# An antibody Fv against an AlpA family transcriptional regulator

The binder covered a largely helical surface of the target, an AlpA family transcriptional regulator, where a hydrophobic patch lay beside a run of acidic and basic side chains. The structures and outcomes described here were computed, so they are plausible predictions that no experiment has verified.

Target sequence: MPDGGTLPGWPRFLRAEKAAAYLDVSKSQFLAVIAPELKAINLSPAVRGWLREDLDAWLDARAGRVAASPEHNPWHQ

Starting Fv: VH: QVQLVQSGAEVKKPGASVKVSCKASGYTFTKYWIHWVRQAPGQGLEWMGNINTKYGNTNYAEKFKNRVTMTRDTSISTAYMELSRLRSDDTAVYYCARIGLGGSLAYWGQGTLVTVSS VL: DIVMTQSPLSLPVTPGEPASISCRSSQNLSFNWLLNLLEWYLQKPGQSPQLLIYKASDRASGVPDRFSGSGSGTDFTLKISRVEAEDVGVYYCFQSLLVPYTFGQGTKVEIK

The two are predicted to dock like this:
Amino acid sequence: MPDGGTLPGWPRFLRAEKAAAYLDVSKSQFLAVIAPELKAINLSPAVRGWLREDLDAWLDARAGRVAASPEHNPWHQ
Amino acid sequence: QVQLVQSGAEVKKPGASVKVSCKASGYTFTKYWIHWVRQAPGQGLEWMGNINTKYGNTNYAEKFKNRVTMTRDTSISTAYMELSRLRSDDTAVYYCARIGLGGSLAYWGQGTLVTVSS
Amino acid sequence: DIVMTQSPLSLPVTPGEPASISCRSSQNLSFNWLLNLLEWYLQKPGQSPQLLIYKASDRASGVPDRFSGSGSGTDFTLKISRVEAEDVGVYYCFQSLLVPYTFGQGTKVEIK
């Protein structure tokens, strides 16, 4: 963001530190608890991270929100 | 209606492999992890591992890590669990389960009895 | 691994009376803003397990309100306010915090 007048968005690809910050947990908590339920993406041998959309989906499911929102989850129409 | 329909019972000899299938319907297969849980006769439930159906990556319980392979075929909405080098104490009912709210195991297959006998 | 310990392991009950099952985890099952990653399952005779409770206290869809879960941290309880004959089976607690996920030993509930 070239100025400070708007809130910056999160990048779509997040390495461990930013993925943890995005979910408001520590890096060690993210790697121990959350990352095993996600797919790590290697853009290169040295660049490993997670897609923000997968973090959002994980959060929705774990927080009890309807991640399978209405049309494909008959339990929570 | 969410359904998980598993392959039929199997009888195997020690040292063989078994591959159990779990066909899903009534939902978007790639949106939910599938877990595998087994139960030896007269015993409790034992978590074996899970698979991300979108990407195919897995977590295995250490006990099974060197003998289990979990896969899926998204074109037919089916998950698989293969257990190799079978022993008599692998005799159990094997269940697949799909996650629901809170990451809970909300939907279960009917179970597949695998009998390992000499 | 997180060890889940249930008590009692056998629970004979009289229909119409309350029942209570305890589950204790070897580690705290809360994770920042995600509290109490503990579930209860019932396996009726000859059936697959079925989810009763998730997040320690939230009833799964279709579960009667005579089932309630409570507790936090390491100490959890499932209560059945008025046991019915259809409630017989084995009850399992389950932690979904840390891989490998683990079940308790089970509590067999049967009519005496």

Numbering is sequential along each chain and follows no antibody scheme. At the start, VL covered the target's Val25, Val33, Ile34 and Trp58, while VH met Glu37, Lys39 and Asp54. Each step was made on the current lead, the best design up to that point.

## CDR-L1 and the hydrophobic patch

Step 1. When VH glycine 26 to aspartate, VL phenylalanine 31 to tyrosine and VL leucine 37 to isoleucine were modeled, the complex was greatly destabilized. No reliable binding pose emerged. VL Phe31 had rested on target Val25, Gln29, Val33 and Ile34, a mostly nonpolar site that may not suit a hydroxyl, though the three substitutions could not be separated.

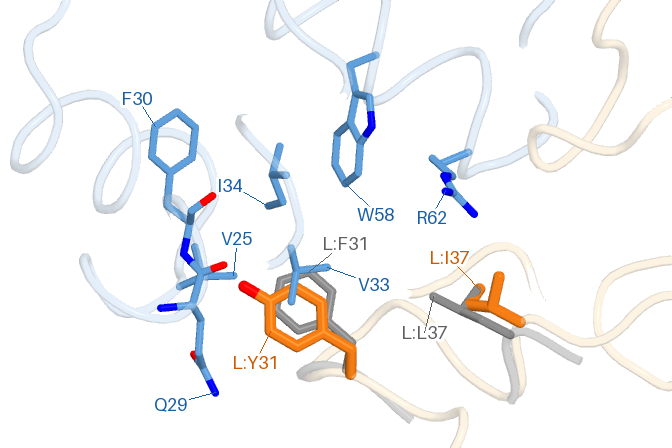
VL Phe31 to Tyr and Leu37 to Ile with target Val25, Val33, Ile34 and Arg62, showing old side chains in gray, new ones in orange and the target in blue. In every panel, a dashed line is a polar contact in that particular model; a bond that most other predictions lack is treated as absent in the text.

Step 2. The VL asparagine 32 to serine variant was predicted to bind the target better. Asn32 had hydrogen-bonded to target Gln29 and the Asp24 backbone and packed against Val25, whereas serine only grazed them. These contacts did not explain the gain, although a smaller side chain may have fitted more easily. The variant became the current lead.

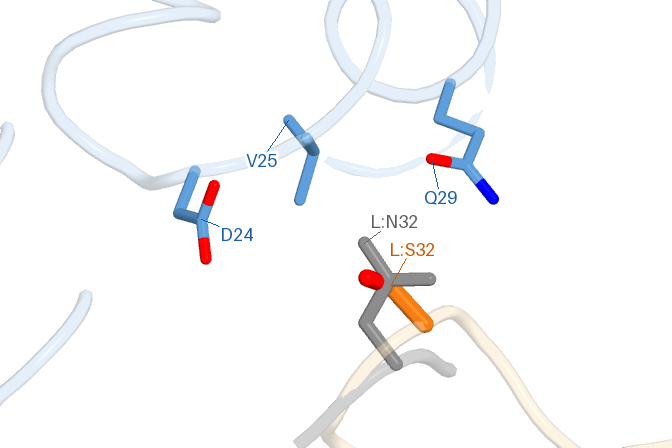
VL Asn32 to Ser with target Asp24, Val25 and Gln29.

## CDR-H3 and its neighbors

Step 3. With VH asparagine 52 to arginine and VH glycine 102 to phenylalanine, the modeled complex seemed far more loosely bound. Asn52 in CDR-H2 had lightly touched target Leu38 and Lys39, and Gly102 in CDR-H3 had shared a backbone hydrogen bond with Ala61. Either larger residue could have disturbed the fit, and the variant had no dependable pose to show which.

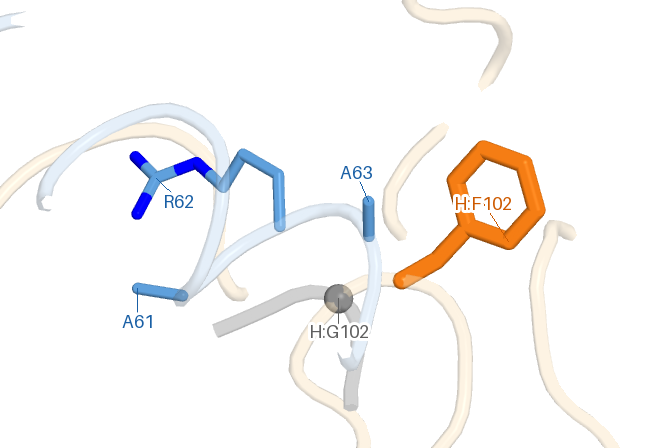
VH Gly102 to Phe with target Ala61, Arg62 and Ala63.

Step 4. In comparison to the current lead, the binder carrying VH tyrosine 32 to tryptophan and VH leucine 101 to lysine showed essentially no change in predicted affinity. The tryptophan reached target Val66, and lysine lay against Gly64 as leucine had, suggesting a tolerant edge of the interface. Neither was kept.

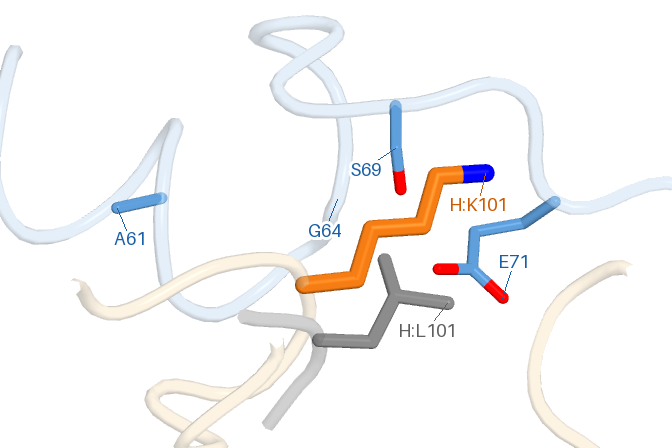
VH Leu101 to Lys with target Ala61, Gly64, Ser69 and Glu71.

Step 5. Modeling VH leucine 101 to asparagine and VL phenylalanine 31 to histidine left the complex strongly destabilized, with no trustworthy pose. Since position 101 had accepted lysine, the likelier cause was a smaller, polar ring replacing Phe31 on the hydrophobic patch.

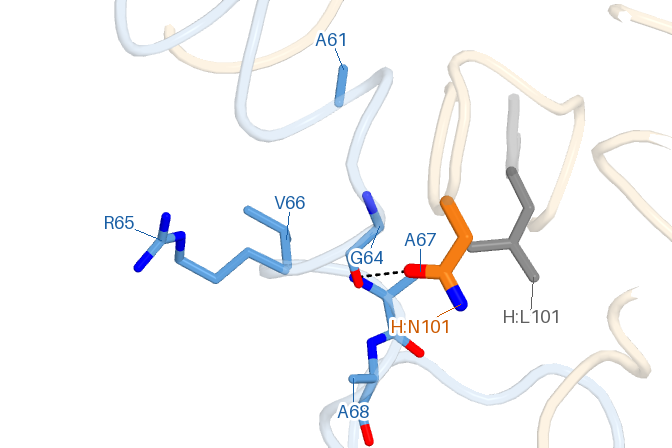
VH Leu101 to Asn with target Ala61, Gly64 and Val66.

Step 6. The variant combining VH glycine 102 to phenylalanine, VL serine 30 to isoleucine and VL leucine 34 to glycine was predicted to bind far better. The backbone hydrogen bond of VH 102 moved from target Ala61 to Arg62, and the VL Ile30 backbone bonded to Gln29. VL Gly34 gave up leucine's packing on Trp58 and Arg62, perhaps making room for CDR-H3. Elsewhere, VH Asn50 gained a hydrogen bond to Glu37, while VL Ser96 lost one to Arg62. No single substitution could be credited, and all three entered the current lead.

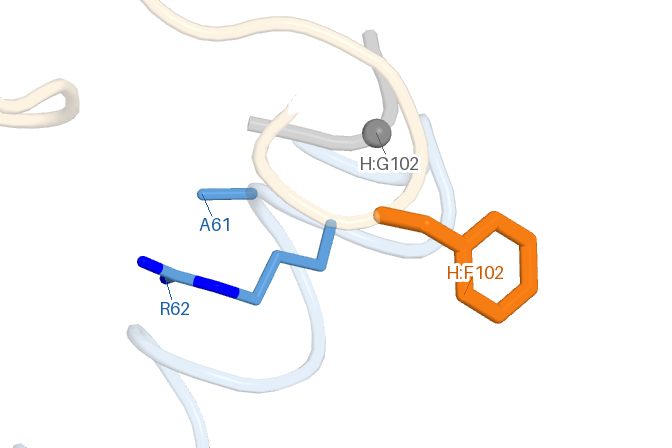
VH Gly102 to Phe with target Ala61 and Arg62.

Step 7. With VH glycine 103 to threonine and VL valine 99 to isoleucine, the complex seemed more tightly bound in the model. Thr103 packed against target Arg62, which glycine had only brushed, and VH Ile99 and Phe102 joined it there. Arginine's long aliphatic stem offers a good surface for such packing. VL Ile99 remained marginal, near Pro36 and Glu37, so the gain plausibly came from CDR-H3. Both substitutions were carried forward.

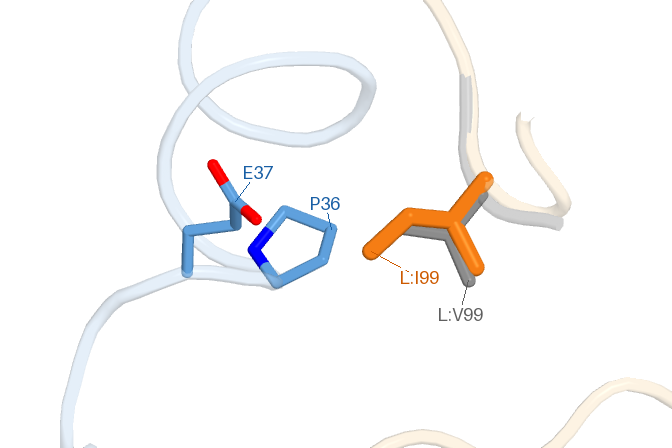
VL Val99 to Ile with target Pro36 and Glu37.

## Around target Glu37, Lys39 and Asp54

Step 8. Against the current lead, the binder carrying VH tryptophan 33 to phenylalanine, VH asparagine 52 to glutamine and VL tyrosine 101 to arginine showed a large loss of predicted affinity. Phe33 lacked tryptophan's hydrogen bond to the target Glu37 backbone, Gln52 made only faint contact, and VH Asn57 lost its bond to the Leu38 backbone. Arg101 traded tyrosine's hydrogen bond and packing on Glu37 for a salt bridge, which apparently did not compensate.

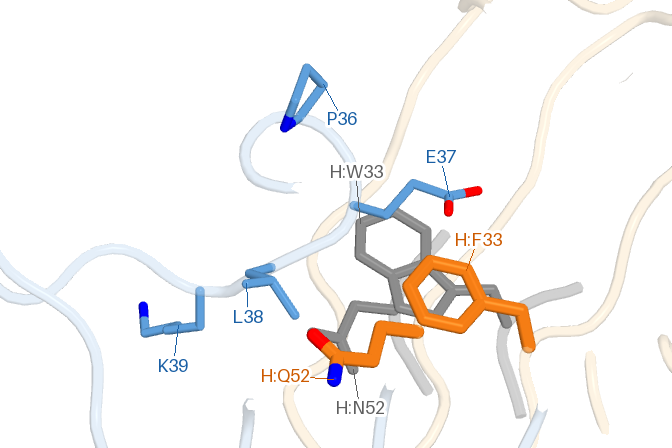
VH Trp33 to Phe and Asn52 to Gln with target Pro36, Glu37, Leu38 and Lys39.

Step 9. When VH asparagine 52 to arginine and VL tyrosine 101 to arginine were modeled, the complex was heavily destabilized. Both arginines formed salt bridges, to target Asp54 and Glu37 respectively. However, VH Lys54 lost its own bridge to Asp54, VH Tyr55 came off Lys39, and VL Arg101 sat close to the like-charged target Arg62. The new ion pairs seemed to cost more than they supplied.

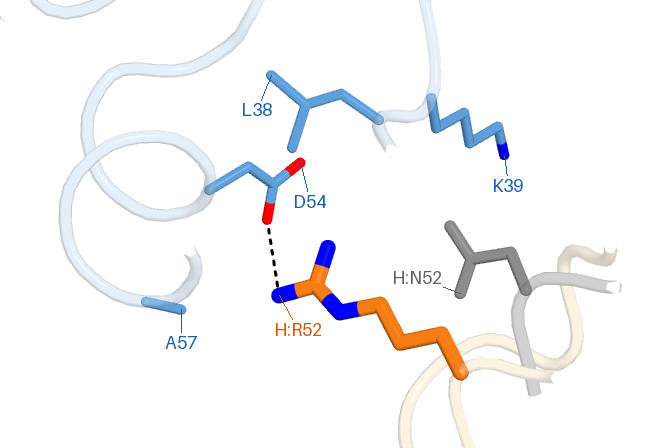
VH Asn52 to Arg with target Leu38, Lys39 and Asp54.

Step 10. The variant with VH asparagine 50 to leucine, VL phenylalanine 31 to tyrosine and VL isoleucine 99 to tyrosine was predicted to bind far worse. It could not be placed with confidence. Leucine cannot make the hydrogen bond from Asn50 to target Glu37, and the tyrosines added a hydroxyl at the hydrophobic patch and bulk beside Pro36. Any of these could have contributed.

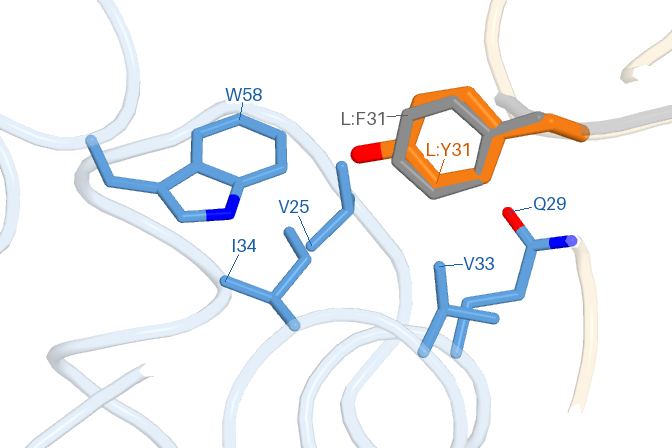
VL Phe31 to Tyr with target Val25, Val33, Ile34 and Trp58.

Step 11. With VH asparagine 52 to arginine alone, the modeled complex seemed much more loosely bound and had no reliable pose. A long, positive side chain probably fitted poorly beside target Lys39 and the binder's own Lys54. This substitution could therefore have been enough to cause the losses in steps 3 and 9.

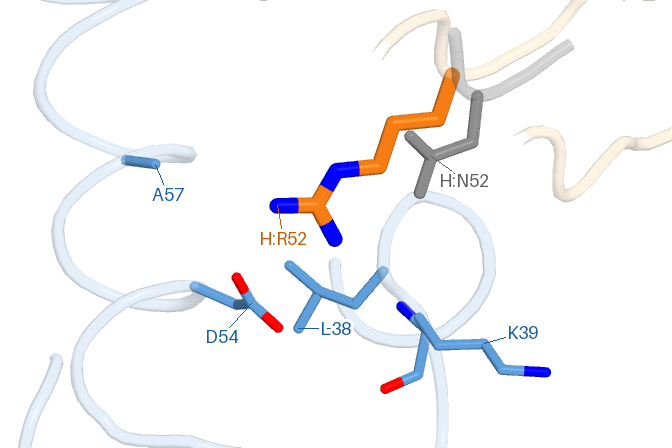
VH Asn52 to Arg with target Leu38, Lys39, Asp54 and Ala57.

Step 12. Compared with the current lead, the binder carrying VH lysine 31 to tyrosine and VH tyrosine 55 to arginine showed a steep drop in predicted affinity. Its position on the target was uncertain. Lys31 had packed on target Val66, while Tyr55 had both lain against Lys39 and hydrogen-bonded to Asp54. Arginine might suit Asp54 but repel Lys39, though its effect was not isolated.

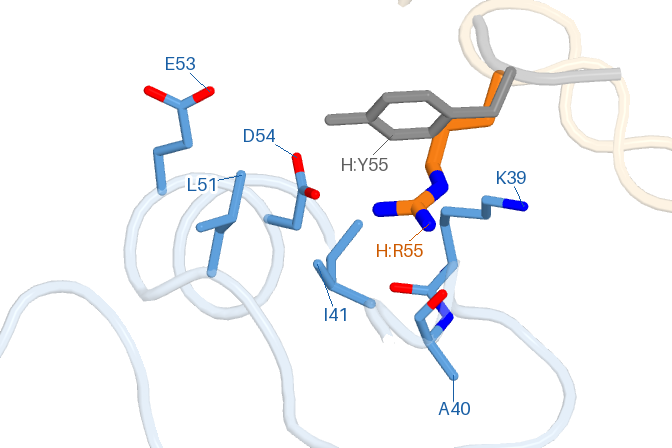
VH Tyr55 to Arg with target Lys39, Leu51, Glu53 and Asp54.

## CDR-L1 at target Gln29 and Val33

Step 13. When VL serine 32 to valine was modeled, the complex was sharply destabilized. By then, Ser32 was hydrogen-bonding to target Gln29 through both side chain and backbone. Valine packed on Val25 and Gln29 but made neither bond. Hydrogen bonds from VL Ile30, VL Trp33 and VH Phe102 also disappeared, suggesting that a small polar residue here helped seat the wider interface.

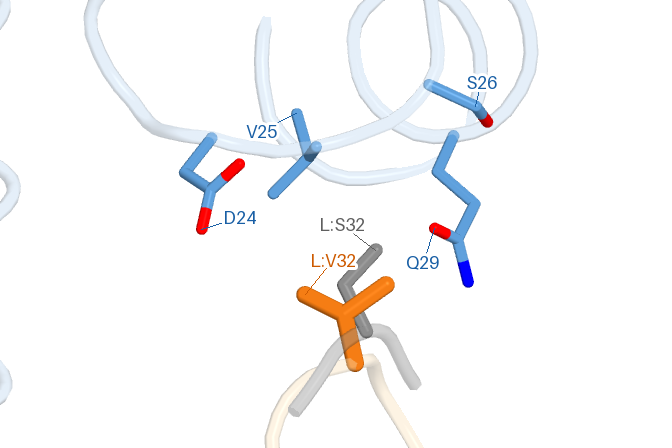
VL Ser32 to Val with target Asp24, Val25, Ser26 and Gln29.

Step 14. The variant with VH tyrosine 32 to asparagine, VL phenylalanine 31 to tyrosine and VL tyrosine 101 to histidine was expected to bind much worse. No convincing pose was found. It altered three aromatic contacts at once: VH Tyr32 on target Ala61 and Val66, VL Phe31 on the hydrophobic patch, and VL Tyr101 on Glu37. Their separate costs were unknown.

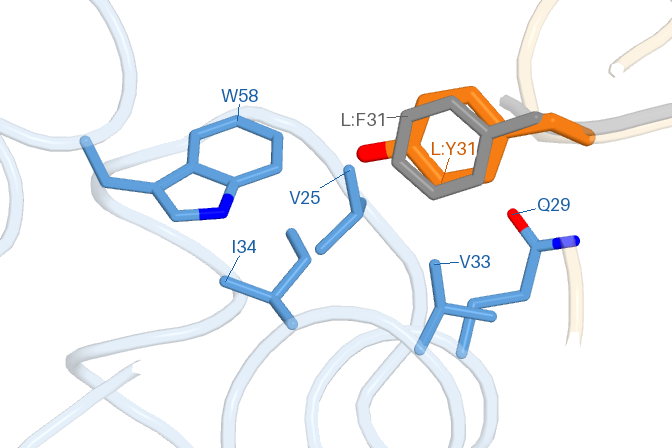
VL Phe31 to Tyr with target Gln29, Val33, Ile34 and Trp58.

## The VH loops from target Glu37 to Arg62

Step 15. With VH tryptophan 33 to proline, VH serine 104 to alanine and VL serine 61 to proline, the predicted complex seemed more tightly bound. Pro33 only skimmed target Glu37 and Arg62, giving up tryptophan's packing and its hydrogen bond to the Glu37 backbone. The pose shifted, and VH Asn52 bonded to that backbone instead. The other two positions made no steady contact. Removing the bulky ring may have allowed this reseating, but all three substitutions entered the current lead together.

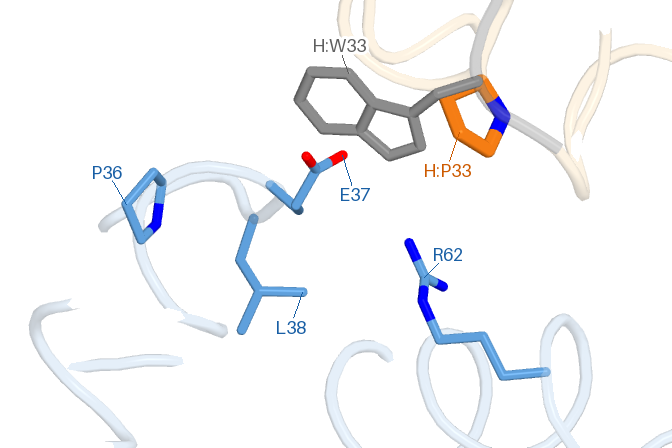
VH Trp33 to Pro with target Pro36, Glu37, Leu38 and Arg62.

Step 16. Relative to the current lead, the binder carrying VH phenylalanine 102 to leucine and VL isoleucine 30 to leucine showed about the same predicted affinity. Both backbone hydrogen bonds, to target Arg62 and Gln29 respectively, survived, and Leu102 still packed on Arg62. An aromatic ring thus seemed unnecessary there. The current lead was retained.

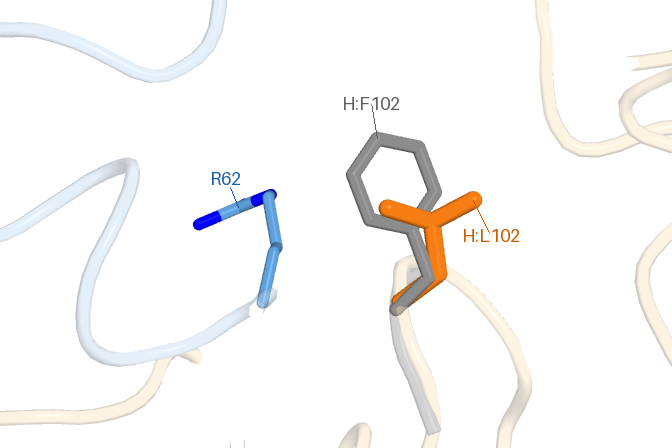
VH Phe102 to Leu with target Arg62.

Step 17. Modeling VH tyrosine 55 to aspartate, VH phenylalanine 102 to glutamine and VL tyrosine 101 to asparagine gave a severely destabilized complex. Its pose was unresolved. Aspartate would have brought negative charge near target Glu53 and Asp54, glutamine offered less nonpolar surface to Arg62, and asparagine may have been too short to reach Glu37.

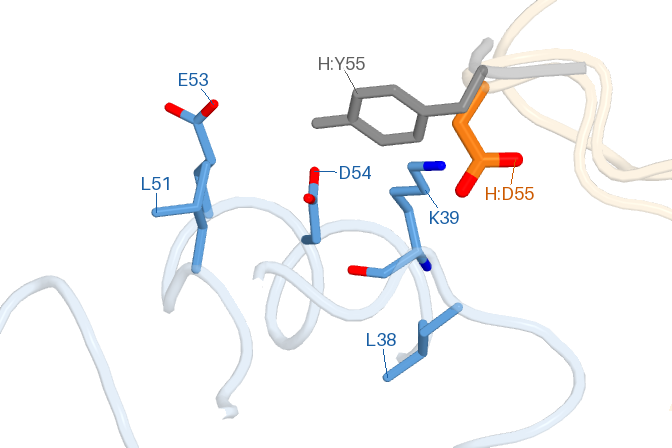
VH Tyr55 to Asp with target Lys39, Glu53 and Asp54.

## The interface as a whole

The best design was the one from step 15, which had a confidently modeled interface and was predicted to bind far better than the start. It carried Pro33, Phe102, Thr103 and Ala104 in VH, and Ile30, Ser32, Gly34, Pro61 and Ile99 in VL.

Final Fv: VH: QVQLVQSGAEVKKPGASVKVSCKASGYTFTKYPIHWVRQAPGQGLEWMGNINTKYGNTNYAEKFKNRVTMTRDTSISTAYMELSRLRSDDTAVYYCARIGLFTALAYWGQGTLVTVSS VL: DIVMTQSPLSLPVTPGEPASISCRSSQNLIFSWGLNLLEWYLQKPGQSPQLLIYKASDRAPGVPDRFSGSGSGTDFTLKISRVEAEDVGVYYCFQSLLIPYTFGQGTKVEIK

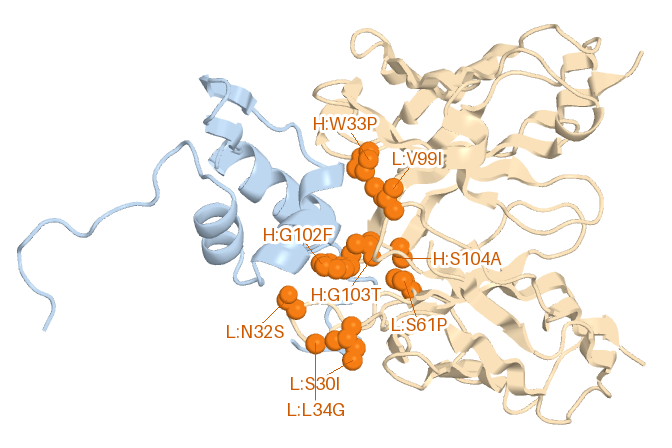
The final complex, with the target pale blue, the binder pale orange and side chains that differ from the start as orange spheres.

On the hydrophobic patch, the predictions favored phenylalanine at VL 31, with VL Trp33 alongside on target Val25 and Leu59. Every variant with tyrosine or histidine at VL 31 fared badly, though always with other substitutions present. At VL 32 they favored small, polar serine facing Gln29 over asparagine and especially valine.

Target Arg62 was best served by a backbone hydrogen bond and packing from CDR-H3, with phenylalanine or leucine at VH 102 and threonine at VH 103. Around Glu37, the models favored neutral hydrogen-bonding residues: VH Asn50, VH Asn52 and VL Tyr101. VH Lys54 paired with Glu53 and Asp54, and VH Tyr55 spanned Lys39 and Asp54.

The predictions argued most clearly against arginine at VH 52 and valine at VL 32, and less directly against charge at VH 55 or replacing VL Tyr101. Extra salt bridges did not ensure improvement, and large side chains at VH 33 and VL 34 appeared dispensable in the combinations that were kept.